# Designing a minibinder for a FeoC domain protein

The target is a transcriptional regulator HTH-type FeoC domain-containing protein from Gammaproteobacteria.

Target sequence: MASLLDLKKFIAEKKVVNLSLLLQTFQTNKEEIVAILDLLIRKGCVKKCIKTPACATRCFKCQPESFALYQWIEPVTRT

Starting binder: SNPPPPMSERQMRAFANYAIRIIEQNPEEIDEVIDEVEDSKIDAKMFLKIIKERASPESKNLKRFIKRLERLIKRLEAQ

This is the structural model for those sequences.
């Protein structure tokens, strides 16, 4: 069962995830995962980064969402 | 840009499908989904419209969710 809280905790634990990892881990589809990630980006707890050039150099069929990295934004720490 | 773009209708429909599925299975997810709608500042009226179009009218869990969404919208309008 893929609860919203479990998805958020997974991303926070991994720090950086891609869409493929999320799809392998949770029983939901690509459109749903992308929509949830958009919500998290809107609240500022996730940032979308595109830093993987492998698709751009090797494959013309790659979609930007397939190679996006999603970085968890740590809350401000007291230390 | 500082203001986030509006969430697309397609993305909002995808999130709605996910929310219906997890809430039908686990009503404790209602609070988590309400919080995400409020915190992400997506169009709660449009989200509610989509939920009403897709939710089973006989589901007690989804009826409760709809009432909570209506209360959220009322609170936001009072601001």
């Amino acid at each position: 069962m893929a609860s919203l809280l479990d998805l958020k905790k997974f991303i926070a634990e991994k720090k950086v995830v891609n869409l493929s990892l999320l799809l392998q881990t949770f029983q939901t589809n690509k459109e749903e995962i992308v929509a949830i990630l958009d919500l998290l980006i809107r609240k500022g707890c996730v940032k979308k980064c595109i830093k993987t050039p492998a698709c751009a150099t090797r494959c013309f069929k790659c979609q930007p969402e397939s190679f996006a990295l999603y970085q968890w934004i740590e809350p401000v720490t007291r230390t | 840009s500082n203001p986030p773009p509006p969430m697309s209708e397609r993305q909002m429909r995808a999130f709605a499908n996910y929310a219906i599925r997890i809430i039908e299975q686990n009503p404790e997810e209602i609070d988590e989904v309400i919080d995400e709608v409020e915190d992400s500042k997506i169009d709660a009226k449009m989200f509610l419209k989509i939920i009403k179009e897709r939710a089973s009218p006989e589901s007690k869990n989804l009826k409760r969710f709809i009432k909570r969404l209506e209360r959220l919208i009322k609170r936001l309008e009072a601001q």

All structures and binding effects here are computed, not measured, and may be mistaken.

## Polar positions on the binder's helices

What is the verdict on Arg21→Val with Gln25→Glu?

Prediction: Highly detrimental, with no reliable binding pose. On the binder's first helix, Arg21 hydrogen-bonds to target Thr28 and forms a salt bridge with target Glu32, while Gln25 only grazes target Met1. Valine can make neither of arginine's bonds, a plausible cause, though the two swaps are not separated.

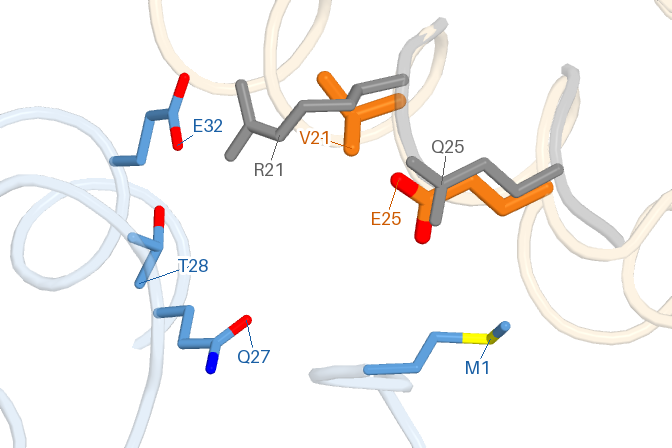
Arg21→Val and Gln25→Glu laid onto the earlier pose, with old side chains gray, new ones orange and target Met1, Thr28 and Glu32 blue. Only one of the repeated predictions is pictured each time, with dashes for its possible hydrogen bonds; the text follows the consensus of the predictions, so the two can differ.

How does binding fare with Asp39→Glu, on the second helix?

Prediction: No real change. Both acids rest against target Lys43 and form a salt bridge with it, so the extra length seems to add nothing.

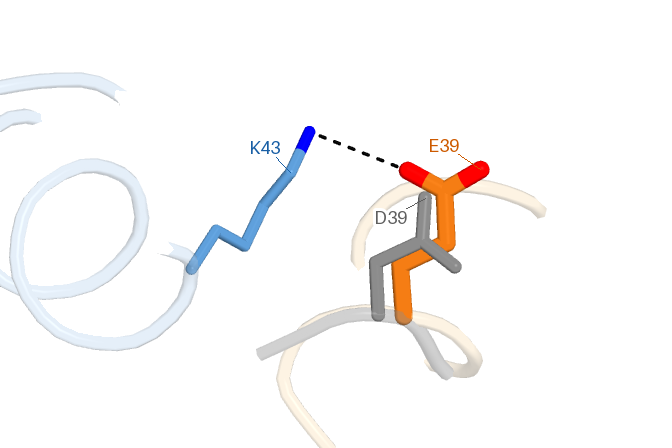
Asp39→Glu beside target Lys43.

Should the Gln11→Asp, Gln25→Asp mutant bind worse than the current lead?

Prediction: No, about the same. Gln11, on the first helix, skims target Val34, Ala35 and Asp38; aspartate there sits near the like charge of Asp38 without evident cost. Binder Asp25 has no lasting contact. This tolerance for an acid at 25 casts more suspicion on the earlier loss of Arg21.

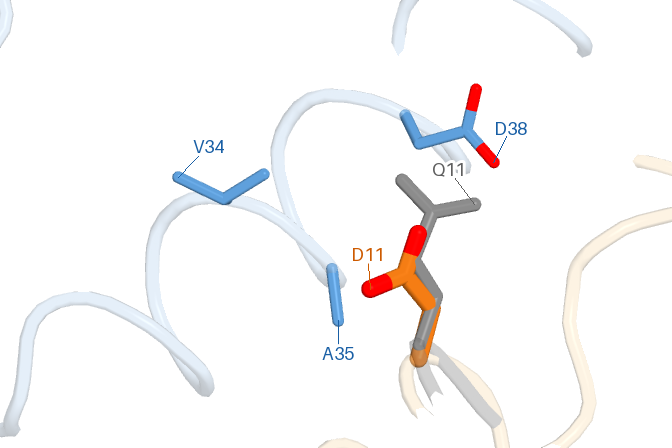
Gln11→Asp with target Val34, Ala35 and Asp38.

## Along the target's Glu31 to Lys43 stretch

What is the verdict on Ala14→Ser with Tyr18→Arg?

Prediction: Very harmful, leaving no dependable pose. On the first helix, Ala14 lies against target Glu31 and Glu32. Tyr18 packs against target Leu4, Glu32 and Ile36 and hydrogen-bonds to the backbone of Ala2 and Leu4. Arginine may suit that partly greasy patch poorly, but serine could share the blame.

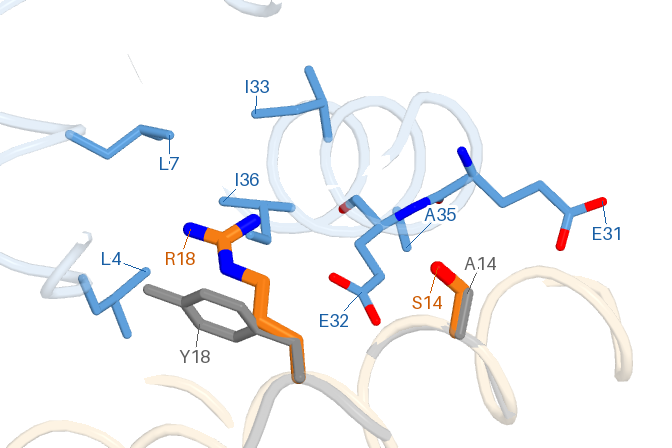
Ala14→Ser and Tyr18→Arg laid onto the earlier pose, with target Leu4, Glu31, Glu32 and Ile36.

What happens to binding with Ala14→Met and Ser40→Phe?

Prediction: It is far weaker, and no convincing pose emerges. Both original side chains are small and already touch the target, Ala14 at Glu31 and Glu32, and Ser40, on the second helix, at Leu39. Bulk at either site may hold the proteins apart.

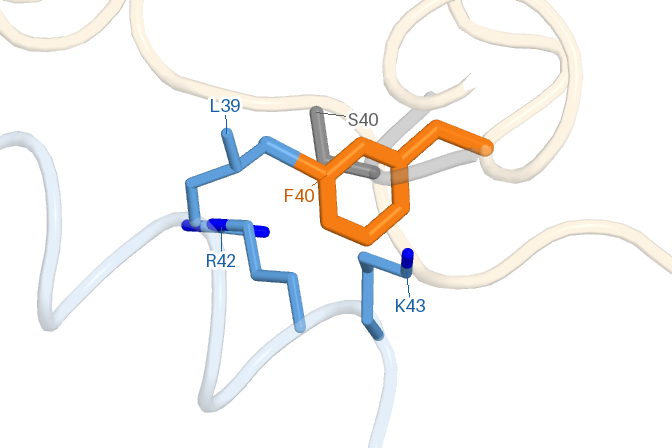
Ser40→Phe with target Leu39, Arg42 and Lys43.

Should Ala14→His with Ser40→Leu bind worse than the current lead?

Prediction: Yes, much worse, again without a reliable pose. The same two contacts receive different large side chains, which fits the idea of limited room without revealing which site objects.

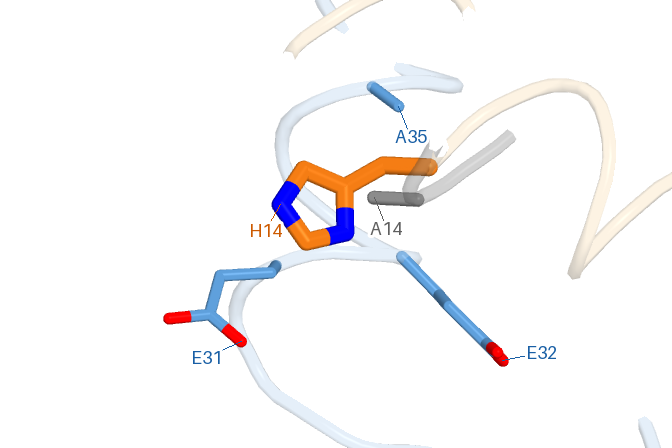
Ala14→His with target Glu31, Glu32 and Ala35.

What is the verdict on Met7→Ile with Asp39→Trp?

Prediction: Strongly detrimental; the binder finds no trustworthy placement. Met7, in the leading loop, lies across target Ala35, Asp38 and Leu39, and branched isoleucine may not match its reach. Tryptophan also cannot form the salt bridge to target Lys43. Either could be responsible.

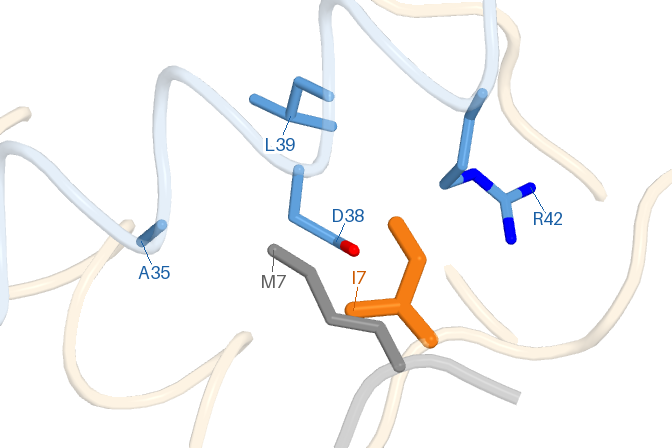
Met7→Ile with target Ala35, Asp38, Leu39 and Arg42.

How does Glu36→Leu affect binding?

Prediction: Favorably, with stronger binding. On the second helix, Glu36 touches target Leu4 and forms salt bridges with Lys8 and Lys43. Leucine gives up both bridges but packs against target Leu4 and Leu39. Covering those leucines with a nonpolar side chain is probably worth more than the charge pairs, which must compete with water. This mutant becomes the current lead.

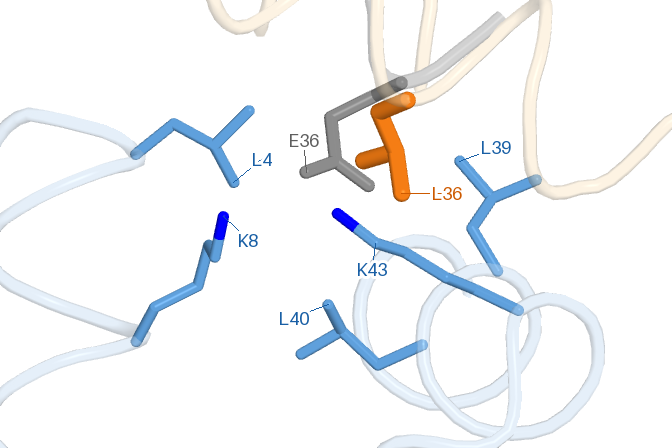
Glu36→Leu among target Leu4, Lys8, Leu39 and Lys43.

## The target's N-terminus and nearby contacts

Should Tyr18→Phe with Ile42→Met bind worse than the current lead?

Prediction: No, about equally well. Without the hydroxyl, binder position 18 loses its hydrogen bonds to the target backbone, but the ring packs against target Ala2 and Leu4 as well as Glu32 and Ile36. Binder loop position 42 stays against target Leu39. The hydroxyl looks dispensable, and neither swap is kept.

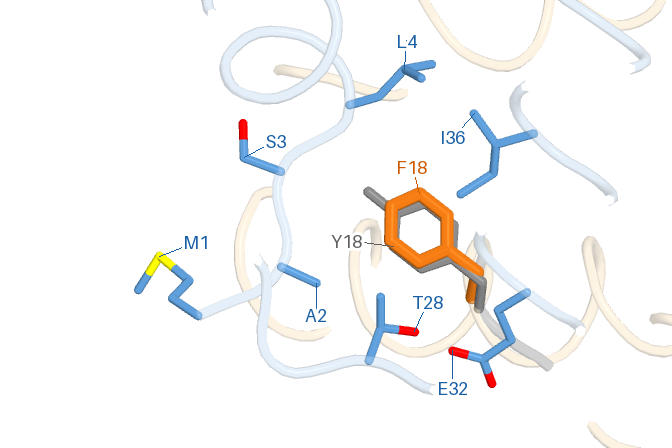
Tyr18→Phe with target Ala2, Leu4, Glu32 and Ile36.

What is the verdict on Arg10→Lys with Glu29→Lys?

Prediction: Detrimental. Arg10, on the first helix, has a salt bridge to target Glu31, which lysine hardly reaches. Glu29, on the second, hydrogen-bonds to target Ser3 and the Leu4 backbone, whereas lysine merely leans on Ser3. Binder Glu32 also loses its salt bridge to target Lys8.

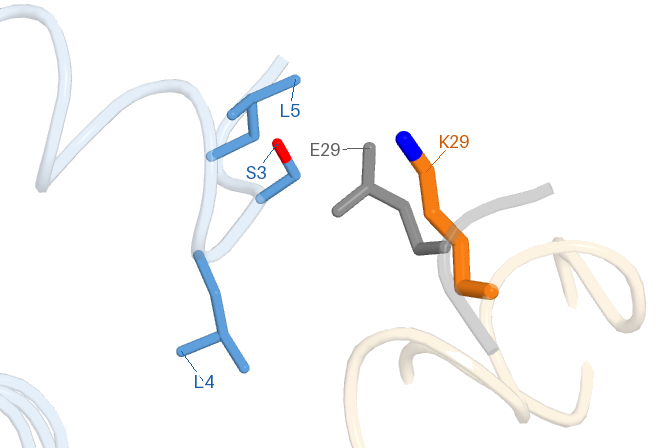
Glu29→Lys with target Ser3, Leu4 and Leu5.

What does Arg10→Lys alone do to binding?

Prediction: Very little. The salt bridge to target Glu31 again fades to a glancing touch, so it seems expendable. That points to Glu29→Lys in the previous mutant, probably because lysine cannot accept hydrogen bonds as glutamate does.

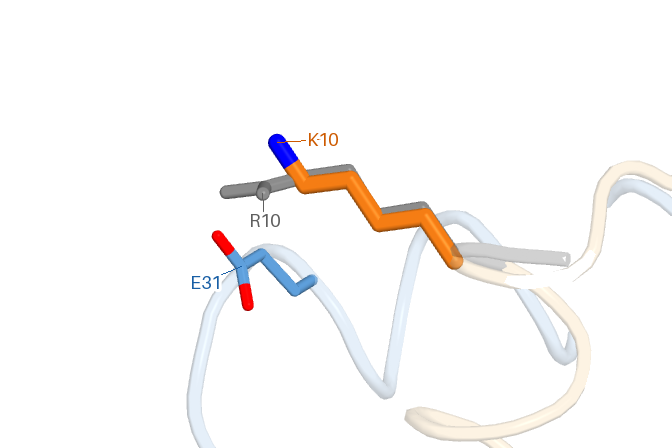
Arg10→Lys beside target Glu31.

Should Ile42→Met alone bind worse than the current lead?

Prediction: No, much the same. Both nonpolar side chains cover target Leu39, and a new contact between binder Phe15 and target Ile36 brings no clear benefit.

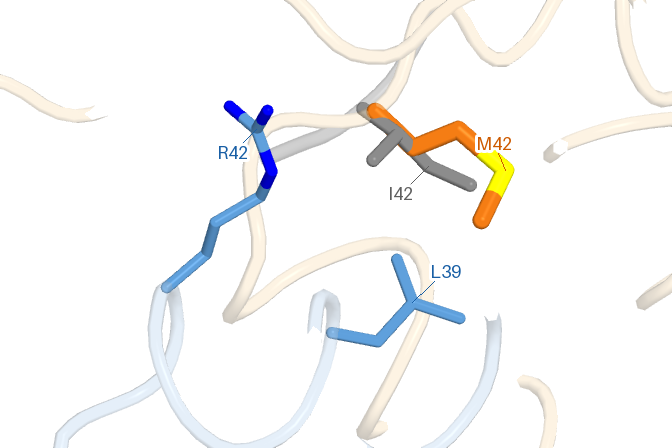
Ile42→Met with target Leu39 and Arg42.

What is the verdict on Tyr18→Phe with Ile22→Ser?

Prediction: Beneficial. Ile22, on the first helix, only brushes target Met1, Ala2 and Leu4, while serine sits against Ala2 and hydrogen-bonds to its backbone. Phe18 trades tyrosine's hydrogen bonds for packing along target Ala2, Ser3 and Leu4, and binder Glu29 and Glu32 gain packing on that Leu4.

The target's N-terminus may settle closer against a small residue. Since Tyr18→Phe brings no gain in its earlier pairing, Ser22 probably matters, though it is untested alone. Both swaps enter the current lead.

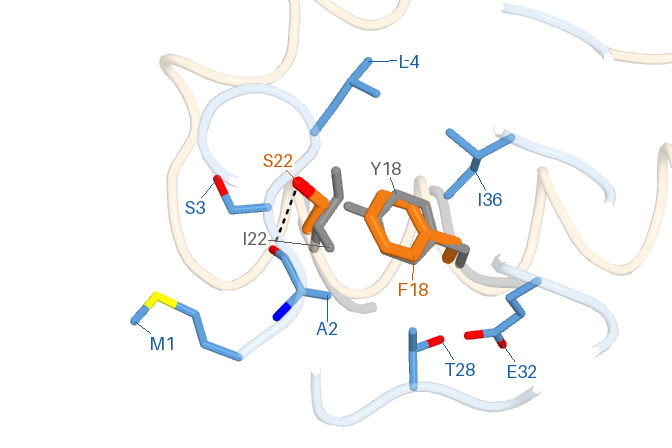
Tyr18→Phe and Ile22→Ser with target Met1, Ala2, Ser3, Leu4 and Ile36.

How does binding fare with Phe18→Ile?

Prediction: About the same. Isoleucine keeps target Glu32 and Ile36 but lets go of Ala2, Ser3 and Leu4. Binder Ser22 and Arg21 lose their hydrogen bonds to target Ala2 and Thr28, so neither bond appears essential. Binder Phe15 now reaches target Leu4 and Ile36, perhaps compensating. The lead retains Phe18.

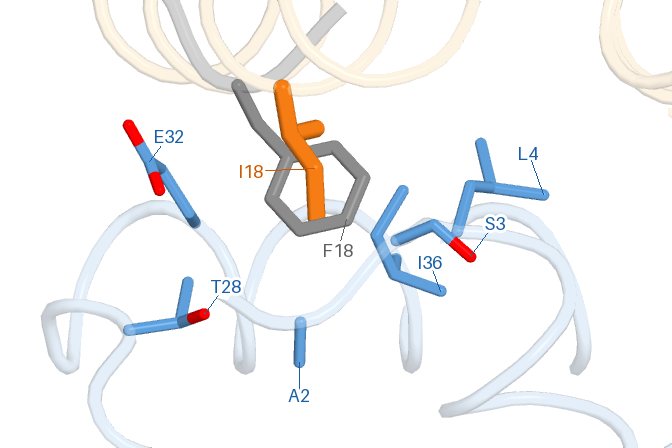
Phe18→Ile with target Ala2, Ser3, Leu4, Glu32 and Ile36.

## The binder's leading loop and helices

Should Pro4→Leu bind worse than the current lead?

Prediction: No, about the same. This binder loop position goes from grazing target Arg42 to packing against it, but extra contact at the edge apparently counts for little.

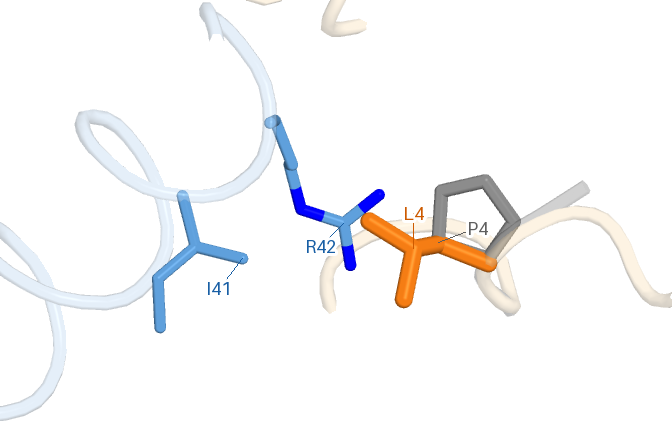
Pro4→Leu with target Ile41 and Arg42.

What is the verdict on Asn17→Pro with Glu29→Ile?

Prediction: Severely detrimental. Binder position 17 only skims target Glu32 before and after, but proline can distort the first helix, and neighboring Ala14 and Phe18 lose contact with that glutamate. Ile29 touches only target Leu5, giving up the hydrogen bonds to Ser3 and the Leu4 backbone. Both swaps offer plausible explanations.

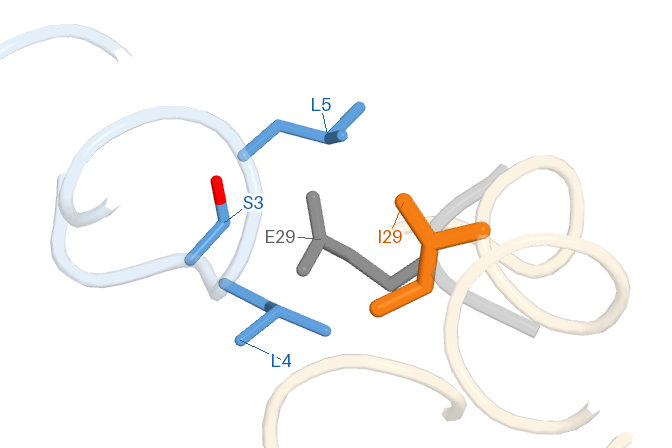
Glu29→Ile with target Ser3, Leu4 and Leu5.

What happens to binding with Glu24→Pro and Gln25→Pro?

Prediction: It weakens greatly. Binder position 24 has no steady contact either way, while Pro25 loses the hydrogen bond that Gln25 now makes to the target Ala2 backbone. Binder Phe18 and Ser22 also lose their contact and hydrogen bond, respectively, with Ala2. Similar losses are tolerated with Phe18→Ile, so disruption of the first helix by the prolines may be the larger problem.

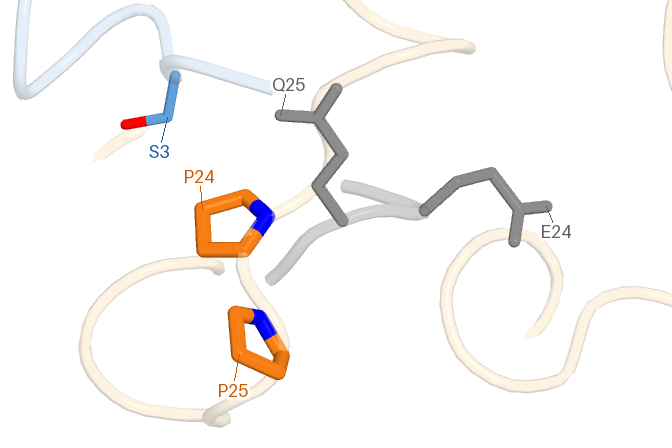
Glu24→Pro and Gln25→Pro near target Ser3, with the old binder laid onto the new pose.

Should Asp39→Glu, made in the current lead, weaken binding?

Prediction: No, it stays about level. Glutamate still lies against target Lys43 but this time lacks the salt bridge, suggesting that the charge pair contributes little.

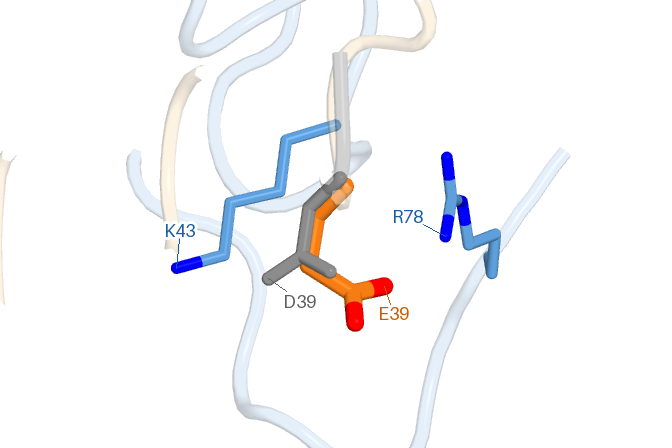
Asp39→Glu with target Lys43 and Arg78.

What is the verdict on Phe15→Ile with Phe18→Glu?

Prediction: Highly detrimental. On the first helix, Ile15 keeps the contact with target Leu39 and adds Ala35. Glu18 retains packing only on target Ile36 and brings a negative charge close to target Glu32, while binder Ala14 loses target Glu31. Repulsion and lost nonpolar cover are likely causes, although Ile15 is not tested separately.

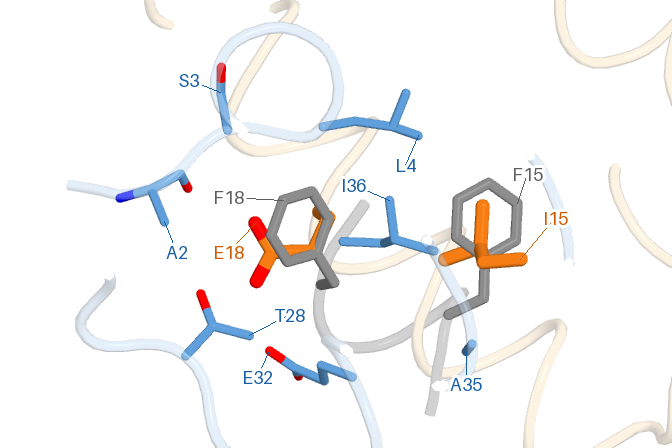
Phe15→Ile and Phe18→Glu with target Leu4, Glu32, Ala35 and Ile36.

## What this target wants from a binder

The best design carries Tyr18→Phe, Ile22→Ser and Glu36→Leu. It has a confidently modelled interface and is predicted to bind far better than the starting binder.

Final binder: SNPPPPMSERQMRAFANFAIRSIEQNPEEIDEVIDLVEDSKIDAKMFLKIIKERASPESKNLKRFIKRLERLIKRLEAQ

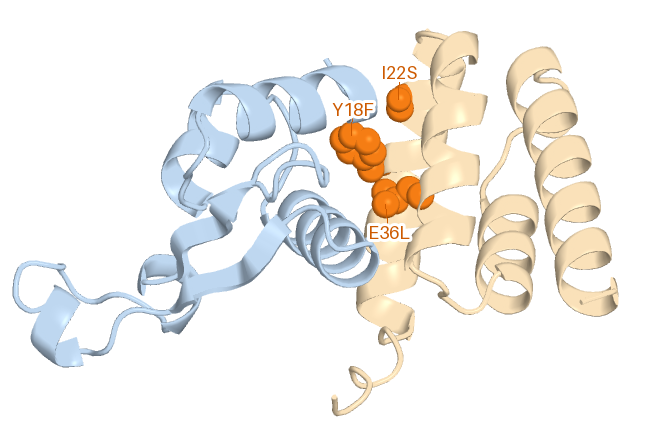
The final complex, with the target pale blue, the binder pale orange and the side chains that differ from the start as orange spheres.

The predictions favor nonpolar cover for target Leu4, Ile36 and Leu39. Leucine at binder position 36 has the clearest support, even at the price of salt bridges. Position 18 suits an uncharged, hydrophobic side chain, with tyrosine, phenylalanine and isoleucine all tolerated. Binder Met7, Phe15 and isoleucine or methionine at 42 help surround target Leu39.

At the target's N-terminus, they favor hydrogen-bonding partners: Glu29 and a small Ser22 alongside Phe18, with Gln25 also reaching the target backbone. Arg21, facing target Glu32, looks worth keeping, whereas the salt bridges from binder positions 10 and 39 seem optional.

The predictions argue against charge at binder position 18, lysine or isoleucine at 29, proline in the first helix, and enlarging Ala14 or Ser40. These warnings all come from paired swaps, so the blame on any single position remains an inference.